Mutating an antibody Fv against a YwqK family antitoxin

The target is a toxin-antitoxin system YwqK family antitoxin from Candidatus Binatus sp., or possibly one domain of it: MKTVNGQDVKEGPFVIYHDDGSKMLQGEYHDGKQTGEWTRWYDNGQKASVDHYKDGVQDGEHTGWYTDGKIAAIGMYRDGKRDGVWKRWDPQGFKNWEETYKDDKKIS

The starting binder is an antibody Fv made of VH and VL: VH: QVQLVQSGAEVKKPGSSVKVSCKASGYTFTDYNMHWVRQAPGQGLEWIGYIFPKAGPIEYNQNFKDKATITADESTNTAYMELSSLRSEDTAFYFCARRDRYHSYWGQGTTVTVSS VL: DIQLTQSPSSLSASVGDRVTMSCKSSQSDSDDDFPSYSFAWYQQKPGKAPKLLIYWTSKLASGVPSRFSGSGSGTDFTLTISSLQPEDIATYYCHQYYLLWTFGGGTKLEIK

Co-folded model of the target and the binder:
Amino acid sequence: MKTVNGQDVKEGPFVIYHDDGSKMLQGEYHDGKQTGEWTRWYDNGQKASVDHYKDGVQDGEHTGWYTDGKIAAIGMYRDGKRDGVWKRWDPQGFKNWEETYKDDKKIS
Amino acid sequence: QVQLVQSGAEVKKPGSSVKVSCKASGYTFTDYNMHWVRQAPGQGLEWIGYIFPKAGPIEYNQNFKDKATITADESTNTAYMELSSLRSEDTAFYFCARRDRYHSYWGQGTTVTVSS
Amino acid sequence: DIQLTQSPSSLSASVGDRVTMSCKSSQSDSDDDFPSYSFAWYQQKPGKAPKLLIYWTSKLASGVPSRFSGSGSGTDFTLTISSLQPEDIATYYCHQYYLLWTFGGGTKLEIK
């Protein structure tokens, strides 16, 4: 936490917990905005997602998982929008496929 | 064996404050979030906020940010909720509650009555 | 903040009936099922604290009769009682507990 113009803004490490004390969300703030890598967990301890932020906006790699730890999605964000090739898996792991995005719009 | 025991009923005048306690036993107090929920007579459940005693995160329902203050005392395994500037619409039952993935545990409730 | 809208607000049914009530979340679906894994149903009888019935959308809490079941995903959730019993008279609340707690407005269940 730091003070800017008499107002406290979030700064540095940030962690929130599920009701059972396990981590729910972890990351870092700079000048009140999310920055760098942010990790989310289900309440069973499995990672749910890893995302990246620049000045409070999603920018960089996204990785997502199902509750059993199986991979669900990998792709990139740019300026808060899905961009480029995204790889997806179904929940049972039987199939995977690719989707291509530009400005959050699926183009293939 | 998990028990949440709340302080007794309160009758308060408008404009005053009240502090409700919730003493926990049967588990490690600092390992779980403690939530506060209110229920006005004949109405539904309304979440007030929570505290995580170990690390100190506190979050409030926006409707209660200027009304409620949640604290915890690790030495006594007790959570507190203070309501300020009481008005008649603050008349309600107030519960503390703790949950994990499989269970929820609720205090017995504390009646706060605000009347002139 | 998330809003939960329960319907109907009240319901009257006969013993033995199949009873269904629903809850809709205002949160936009961000294209995954993550929020639905932090969804529960509670039963509350007059003068008592709420009792957990269902957690993780569809998992039956310990000691809860098997006539209760939950389902749903995304923003739409349902509680079902397969054969209504007299002791099921109560108000039922949906509950989302992912980041912050939110309760629905409740469905009051009565026996005809």

The site spans target strands and loops. Around target Ile16 to Gly21 sit the VH loops and VL CDR3, with VH Asn33, VH His35 and VL Trp101 hydrogen bonding to target Asp19. VH CDR3 and the VL loops cover target Arg40 to Asn44, and VL CDR1 reaches target Thr67 and Arg82. Numbering is sequential along each chain. All structures and outcomes here are computed predictions, untested by experiment. Each round is compared with the reference, meaning the best design so far.

In round 1, the predicted outcome of VH Arg101Tyr is a large loss of binding. The CDR3 arginine lies against target Asp43 and Asn44, whereas the tyrosine variant cannot be placed reliably on the target. A rigid ring may fit this polar loop less easily than a flexible chain. Arginine stays.

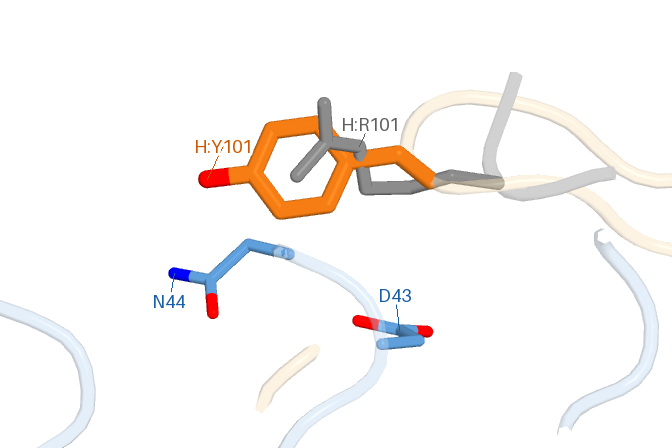
VH Arg101Tyr, with the old side chain in gray, the new one in orange, and target Asp43 and Asn44 in blue. In every panel, a dashed line is a polar contact in that particular model; only those that persist from model to model count as bonds in the text.

If VH His35Gln and VL Tyr98Arg are introduced together in round 2, binding is expected to suffer. The histidine hydrogen bonds to target Asp19, and the tyrosine touches target Met24 and hydrogen bonds to Arg40. The double mutant has no dependable binding geometry. An arginine beside target Arg40 could be repelled, and glutamine could serve Asp19 less well, but the effects cannot be separated. Neither is kept.

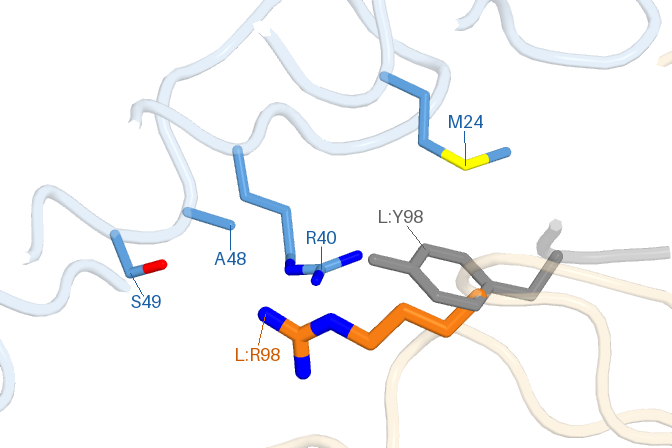
VL Tyr98Arg with target Met24, Arg40, Ala48 and Ser49.

Relative to the reference, VL Phe34Leu in round 3 makes the modelled interaction neither stronger nor weaker. The CDR1 phenylalanine rests on target Tyr42 and Ala48, while leucine finds no lasting contact. The contacts do not explain why losing this packing costs so little. The reference is unchanged.

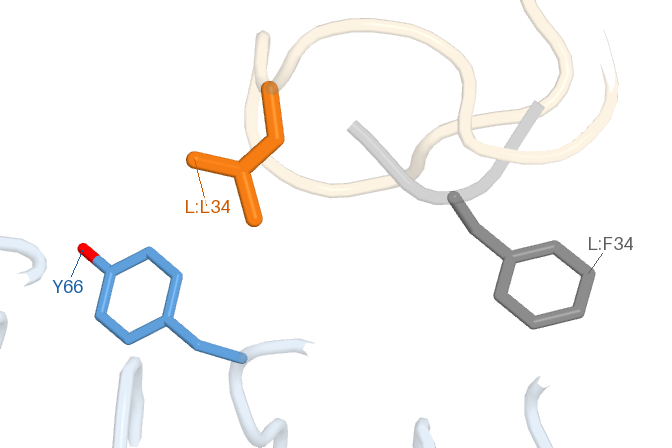
VL Phe34Leu with target Tyr66, the old binder superposed on the new pose.

With VH Asp31Lys in round 4, the binder is predicted to hold the target less tightly. The aspartate makes a backbone hydrogen bond to the backbone of target Gly21, and the lysine variant's placement is uncertain. Lysine could in principle make the same bond, so this contact does not account for the loss. The charge reversal is dropped.

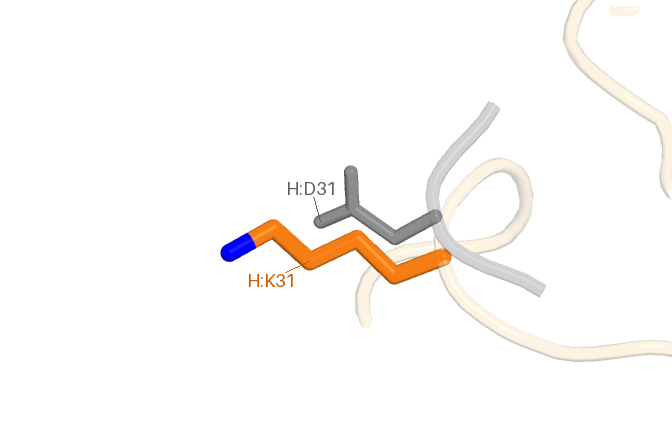
VH Asp31Lys, with no target residue near enough to be drawn.

Round 5's variant, VL Tyr37Gln, is predicted to lower affinity. The CDR1 tyrosine leans on target Thr67, and with glutamine no trustworthy complex emerges. A broad ring probably offers threonine a better packing surface than a flexible amide does. Tyrosine is retained.

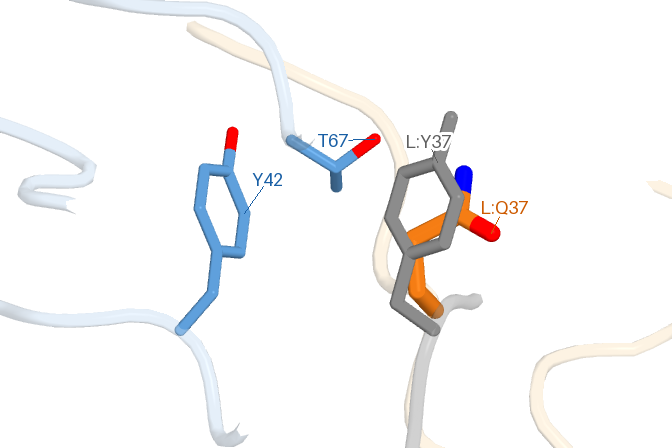
VL Tyr37Gln with target Tyr42 and Thr67.

In round 6, the computed outcome of VL Trp56Leu is a loss of binding. This CDR2 tryptophan covers target Asp43 and Asn44 and hydrogen bonds to Asp43. The mutant's contacts cannot be assigned with confidence, but leucine has neither the flat face nor the ring NH of tryptophan, and either could matter against a polar loop. Tryptophan stays.

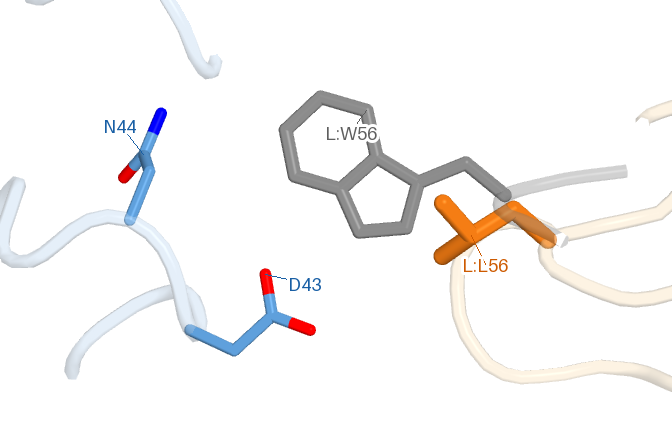
VL Trp56Leu with target Asp43 and Asn44.

If VH Asp100Trp is introduced in round 7, the predicted verdict is severe impairment. The CDR3 aspartate only grazes target Asp20, yet the variant has no well-defined position on the target. So slight a contact does not explain the result. Tryptophan may be too bulky here, or the aspartate may help shape its own loop. The mutation is discarded.

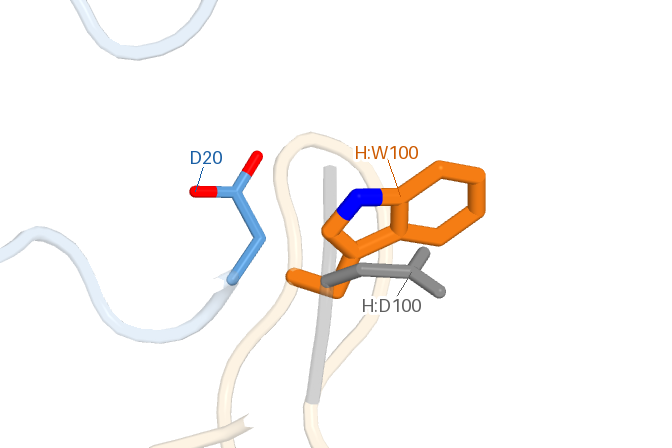
VH Asp100Trp with target Asp20.

Relative to the reference, VH Phe52Trp in round 8 weakens the predicted interaction. The CDR2 phenylalanine sits against target Tyr17 and Gly21, and how the mutant would dock is unclear. Glycine lets a ring come close to the backbone, so there may be little room for a larger one. Phenylalanine remains.

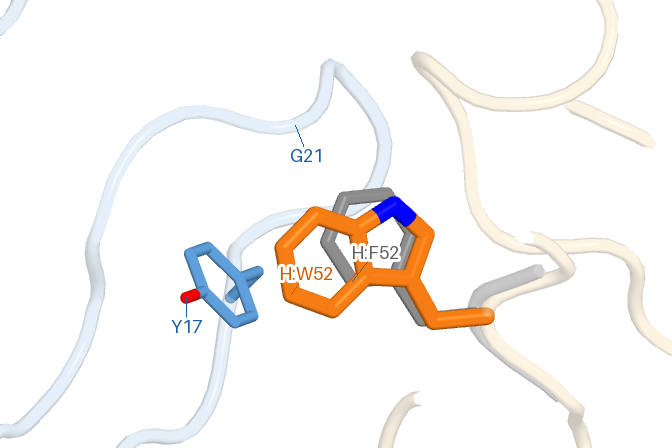
VH Phe52Trp with target Tyr17 and Gly21, the variant superposed on the earlier design's pose.

With VH Asn33Ser and VL Tyr98Arg in round 9, the binder is expected to bind far less tightly. The asparagine hydrogen bonds to target Asp19 in addition to a bond between their backbones, while the tyrosine meets target Met24 and Arg40. No reliable arrangement is found for the mutant. Both pairs containing VL Tyr98Arg fare badly, which casts suspicion on it, but serine's shorter reach could also contribute. Both mutations are dropped.

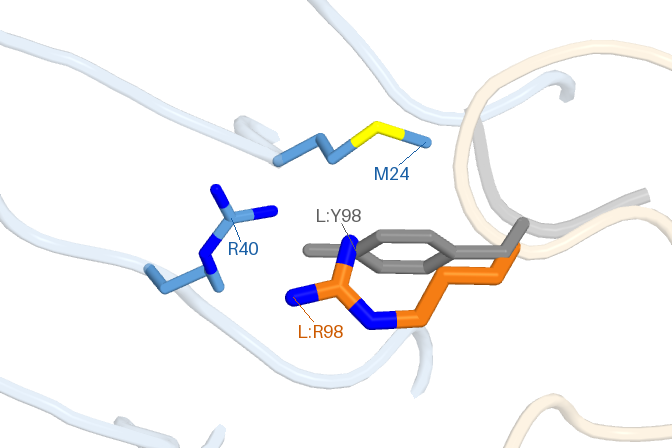
VL Tyr98Arg with target Met24 and Arg40, the variant superposed on the earlier design's pose.

Round 10's variant, VL Leu99Trp, is modelled as preserving affinity. Leucine and tryptophan both lie against target Ile16 and Met24. This hydrophobic patch seems to accept a larger side chain without rewarding it, and the reference keeps leucine.

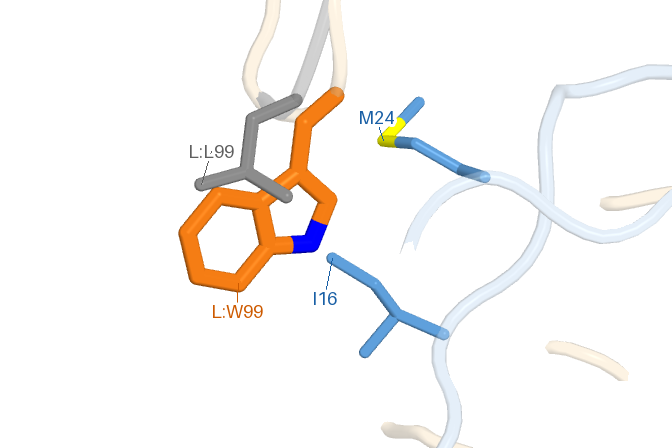
VL Leu99Trp with target Ile16 and Met24.

In round 11, the predicted outcome of VL Tyr97Leu is no real change in binding. Tyrosine brushes target Asp19 and Asp43, and leucine is just as lightly in touch with Asp19 and Met24. Elsewhere, VH Arg101 gains a salt bridge to target Asp43, with no net benefit. The mutated position appears peripheral, and tyrosine stays.

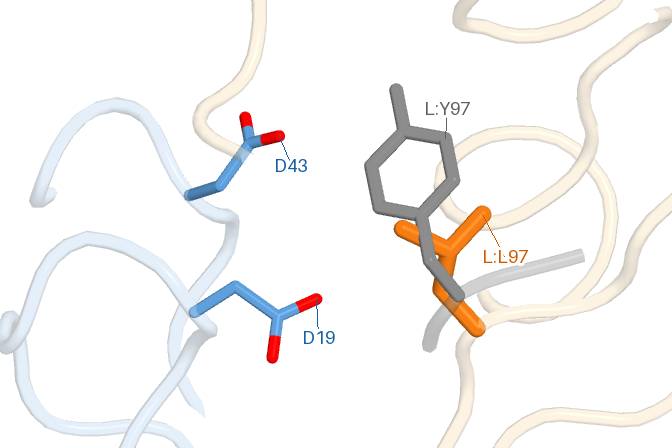
VL Tyr97Leu with target Asp19 and Asp43.

If VL Ser38Tyr is introduced in round 12, binding is expected to improve. The CDR1 serine has no consistent contact with the target. Tyrosine reaches target His18 and Asp43 and hydrogen bonds to the Asp43 backbone. It probably fills unused space between these target loops, carrying a hydroxyl farther than serine can. This design becomes the reference.

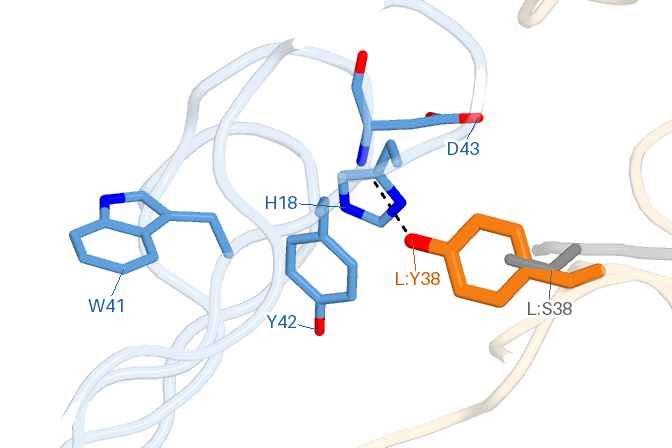
VL Ser38Tyr with target His18, Trp41, Tyr42 and Asp43.

Relative to that reference, VL Phe34Tyr with VL Tyr98Leu in round 13 makes the computed interaction stronger. VL Phe34 by now touches target Arg40, Tyr42 and Ala48. Tyrosine keeps these contacts, adds target Trp41 and hydrogen bonds to its backbone. At VL 98, leucine stays against target Met24 but gives up the hydrogen bond to Arg40. The new bond to the backbone is a plausible source of the gain, though neither mutation is tested alone. Both are carried forward.

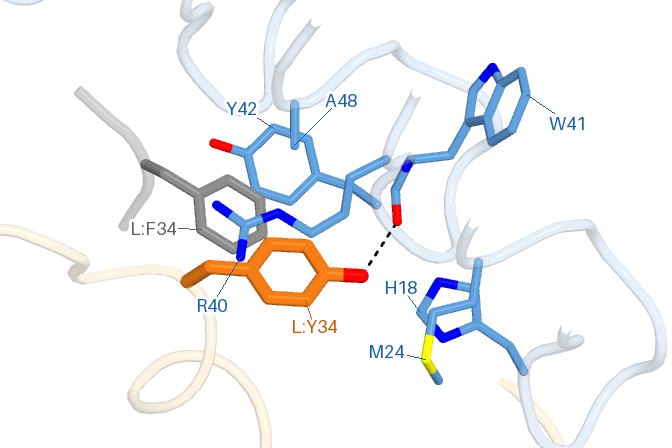
VL Phe34Tyr with target His18, Met24, Arg40, Trp41, Tyr42 and Ala48, the old binder superposed on the new pose.

With VH Asn33Tyr in round 14, the binder is predicted to grip the target far more weakly. Tyrosine lies along target Tyr17, His18 and Asp19 and hydrogen bonds to the Tyr17 backbone, but asparagine's hydrogen bonds to Asp19 are gone. VH Asp31 also loses its backbone bond to target Gly21, VH His35 its packing against target Asp19, and VH Phe52 its packing against target Tyr17. The ring seems to make its contacts at its neighbours' expense, and it is not kept.

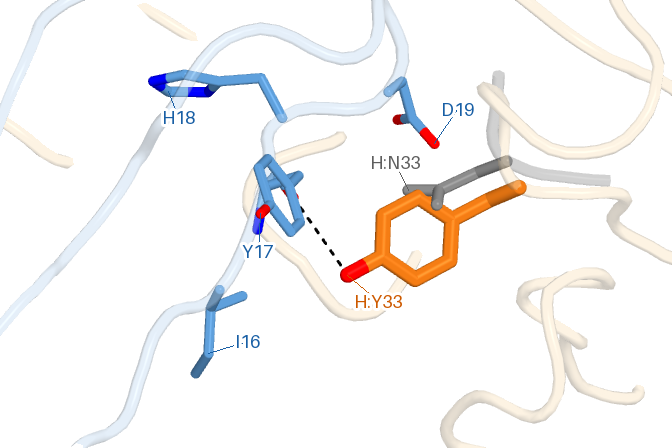
VH Asn33Tyr with target Ile16, Tyr17, His18 and Asp19.

Round 15's variant, VH Asn33Lys, is predicted to enhance affinity. Like tyrosine, lysine runs along target Tyr17, His18 and Asp19 and bonds to the Tyr17 backbone, while asparagine's side-chain bond to Asp19 and the bond from VH Asp31 to target Gly21 are lost. Here, however, the backbone bond to target Asp19 survives. VH Ala55 also gains packing against target Tyr17, and VL Trp101 against target Asp19. A slender chain probably reaches the new partner without prying the interface apart, and its positive charge may suit this acidic loop. Lysine joins the reference.

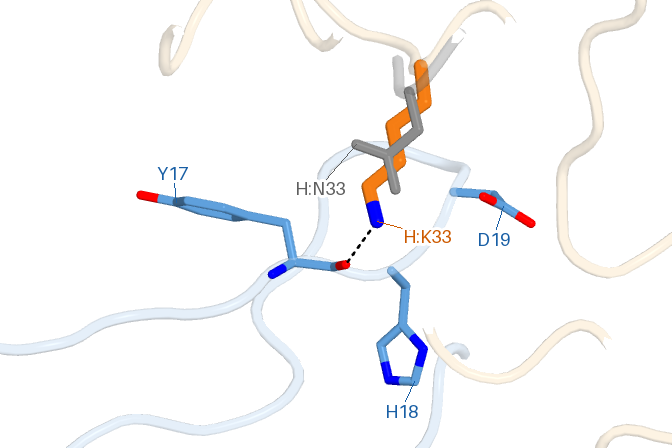
VH Asn33Lys with target Tyr17, His18 and Asp19.

In round 16, the modelled outcome of VL Trp101Arg is a large loss of binding. The CDR3 tryptophan presses against target Asp19 and hydrogen bonds to it. Arginine forms a salt bridge instead, while VL Tyr34 loses a hydrogen bond it has acquired to target His18, and VL Leu99 loses contact with target Met24. Pairing charges apparently cannot replace the ring's shape and its support of the surrounding interface. Tryptophan is retained.

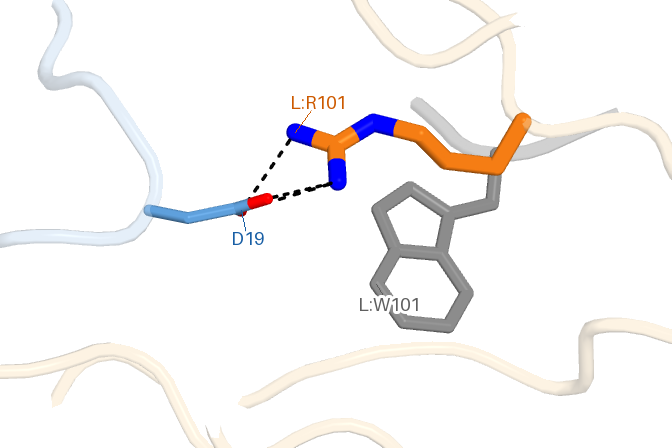
VL Trp101Arg with target Asp19.

If VH Arg101Met is introduced in round 17, binding is expected to stay about the same. Methionine rests against target Asp43 and Asn44, as arginine does. Together with round 1, this suggests that a long, flexible shape matters more here than positive charge. The reference keeps arginine.

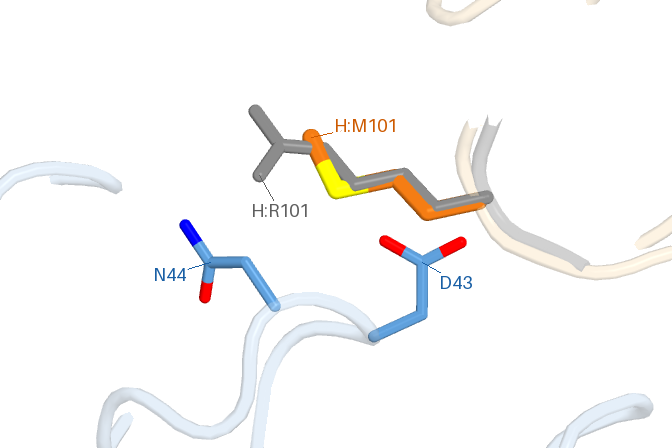
VH Arg101Met with target Asp43 and Asn44.

The best design overall comes from round 15 and carries VH Asn33Lys, VL Phe34Tyr, VL Ser38Tyr and VL Tyr98Leu. It is predicted to bind far better than the starting Fv, with moderate confidence in the modelled interface.

Its sequence is: VH: QVQLVQSGAEVKKPGSSVKVSCKASGYTFTDYKMHWVRQAPGQGLEWIGYIFPKAGPIEYNQNFKDKATITADESTNTAYMELSSLRSEDTAFYFCARRDRYHSYWGQGTTVTVSS VL: DIQLTQSPSSLSASVGDRVTMSCKSSQSDSDDDYPSYYFAWYQQKPGKAPKLLIYWTSKLASGVPSRFSGSGSGTDFTLTISSLQPEDIATYYCHQYLLLWTFGGGTKLEIK

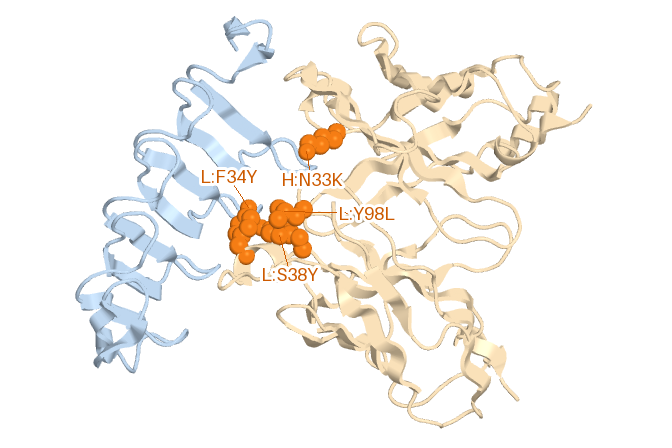
The whole final complex, with the target in pale blue, the binder in pale orange and the side chains that differ from the start as orange spheres.

Against this target, the predictions favor a binder that holds both the Asp19 loop and the Asp43 loop. At target Asp19, that means hydrogen bond donors that also pack, as VH His35 and VL Trp101 do. It also means a flexible lysine at VH 33 that reaches the target Tyr17 backbone while keeping its own backbone bond to Asp19, with VH Phe52 alongside. At target Asp43 and Asn44, the preference is for VL Trp56 and a long, pliable side chain at VH 101, either arginine or methionine.

In VL CDR1 the predictions favor tyrosines. VL Tyr37 covers target Thr67, and VL Tyr38 and VL Tyr34 combine packing with hydrogen bonds to the target backbone, although VL Tyr34 is supported only in company with VL Leu98. Hydrophobic side chains at VL 98 and 99 suit the target's Ile16 and Met24 patch. VL Asp31 and VL Asp32 form salt bridges with target Arg82 and Arg40 respectively, but their contribution is untested.

The predictions argue against tyrosine at VH 33 or 101, tryptophan at VH 52 or 100, lysine at VH 31, and giving up the rings at VL 37, 56 or 101, even for a salt bridge in the last case. Arginine at VL 98 is also suspect. New contacts appear to help most when they leave the packing around target Asp19 intact.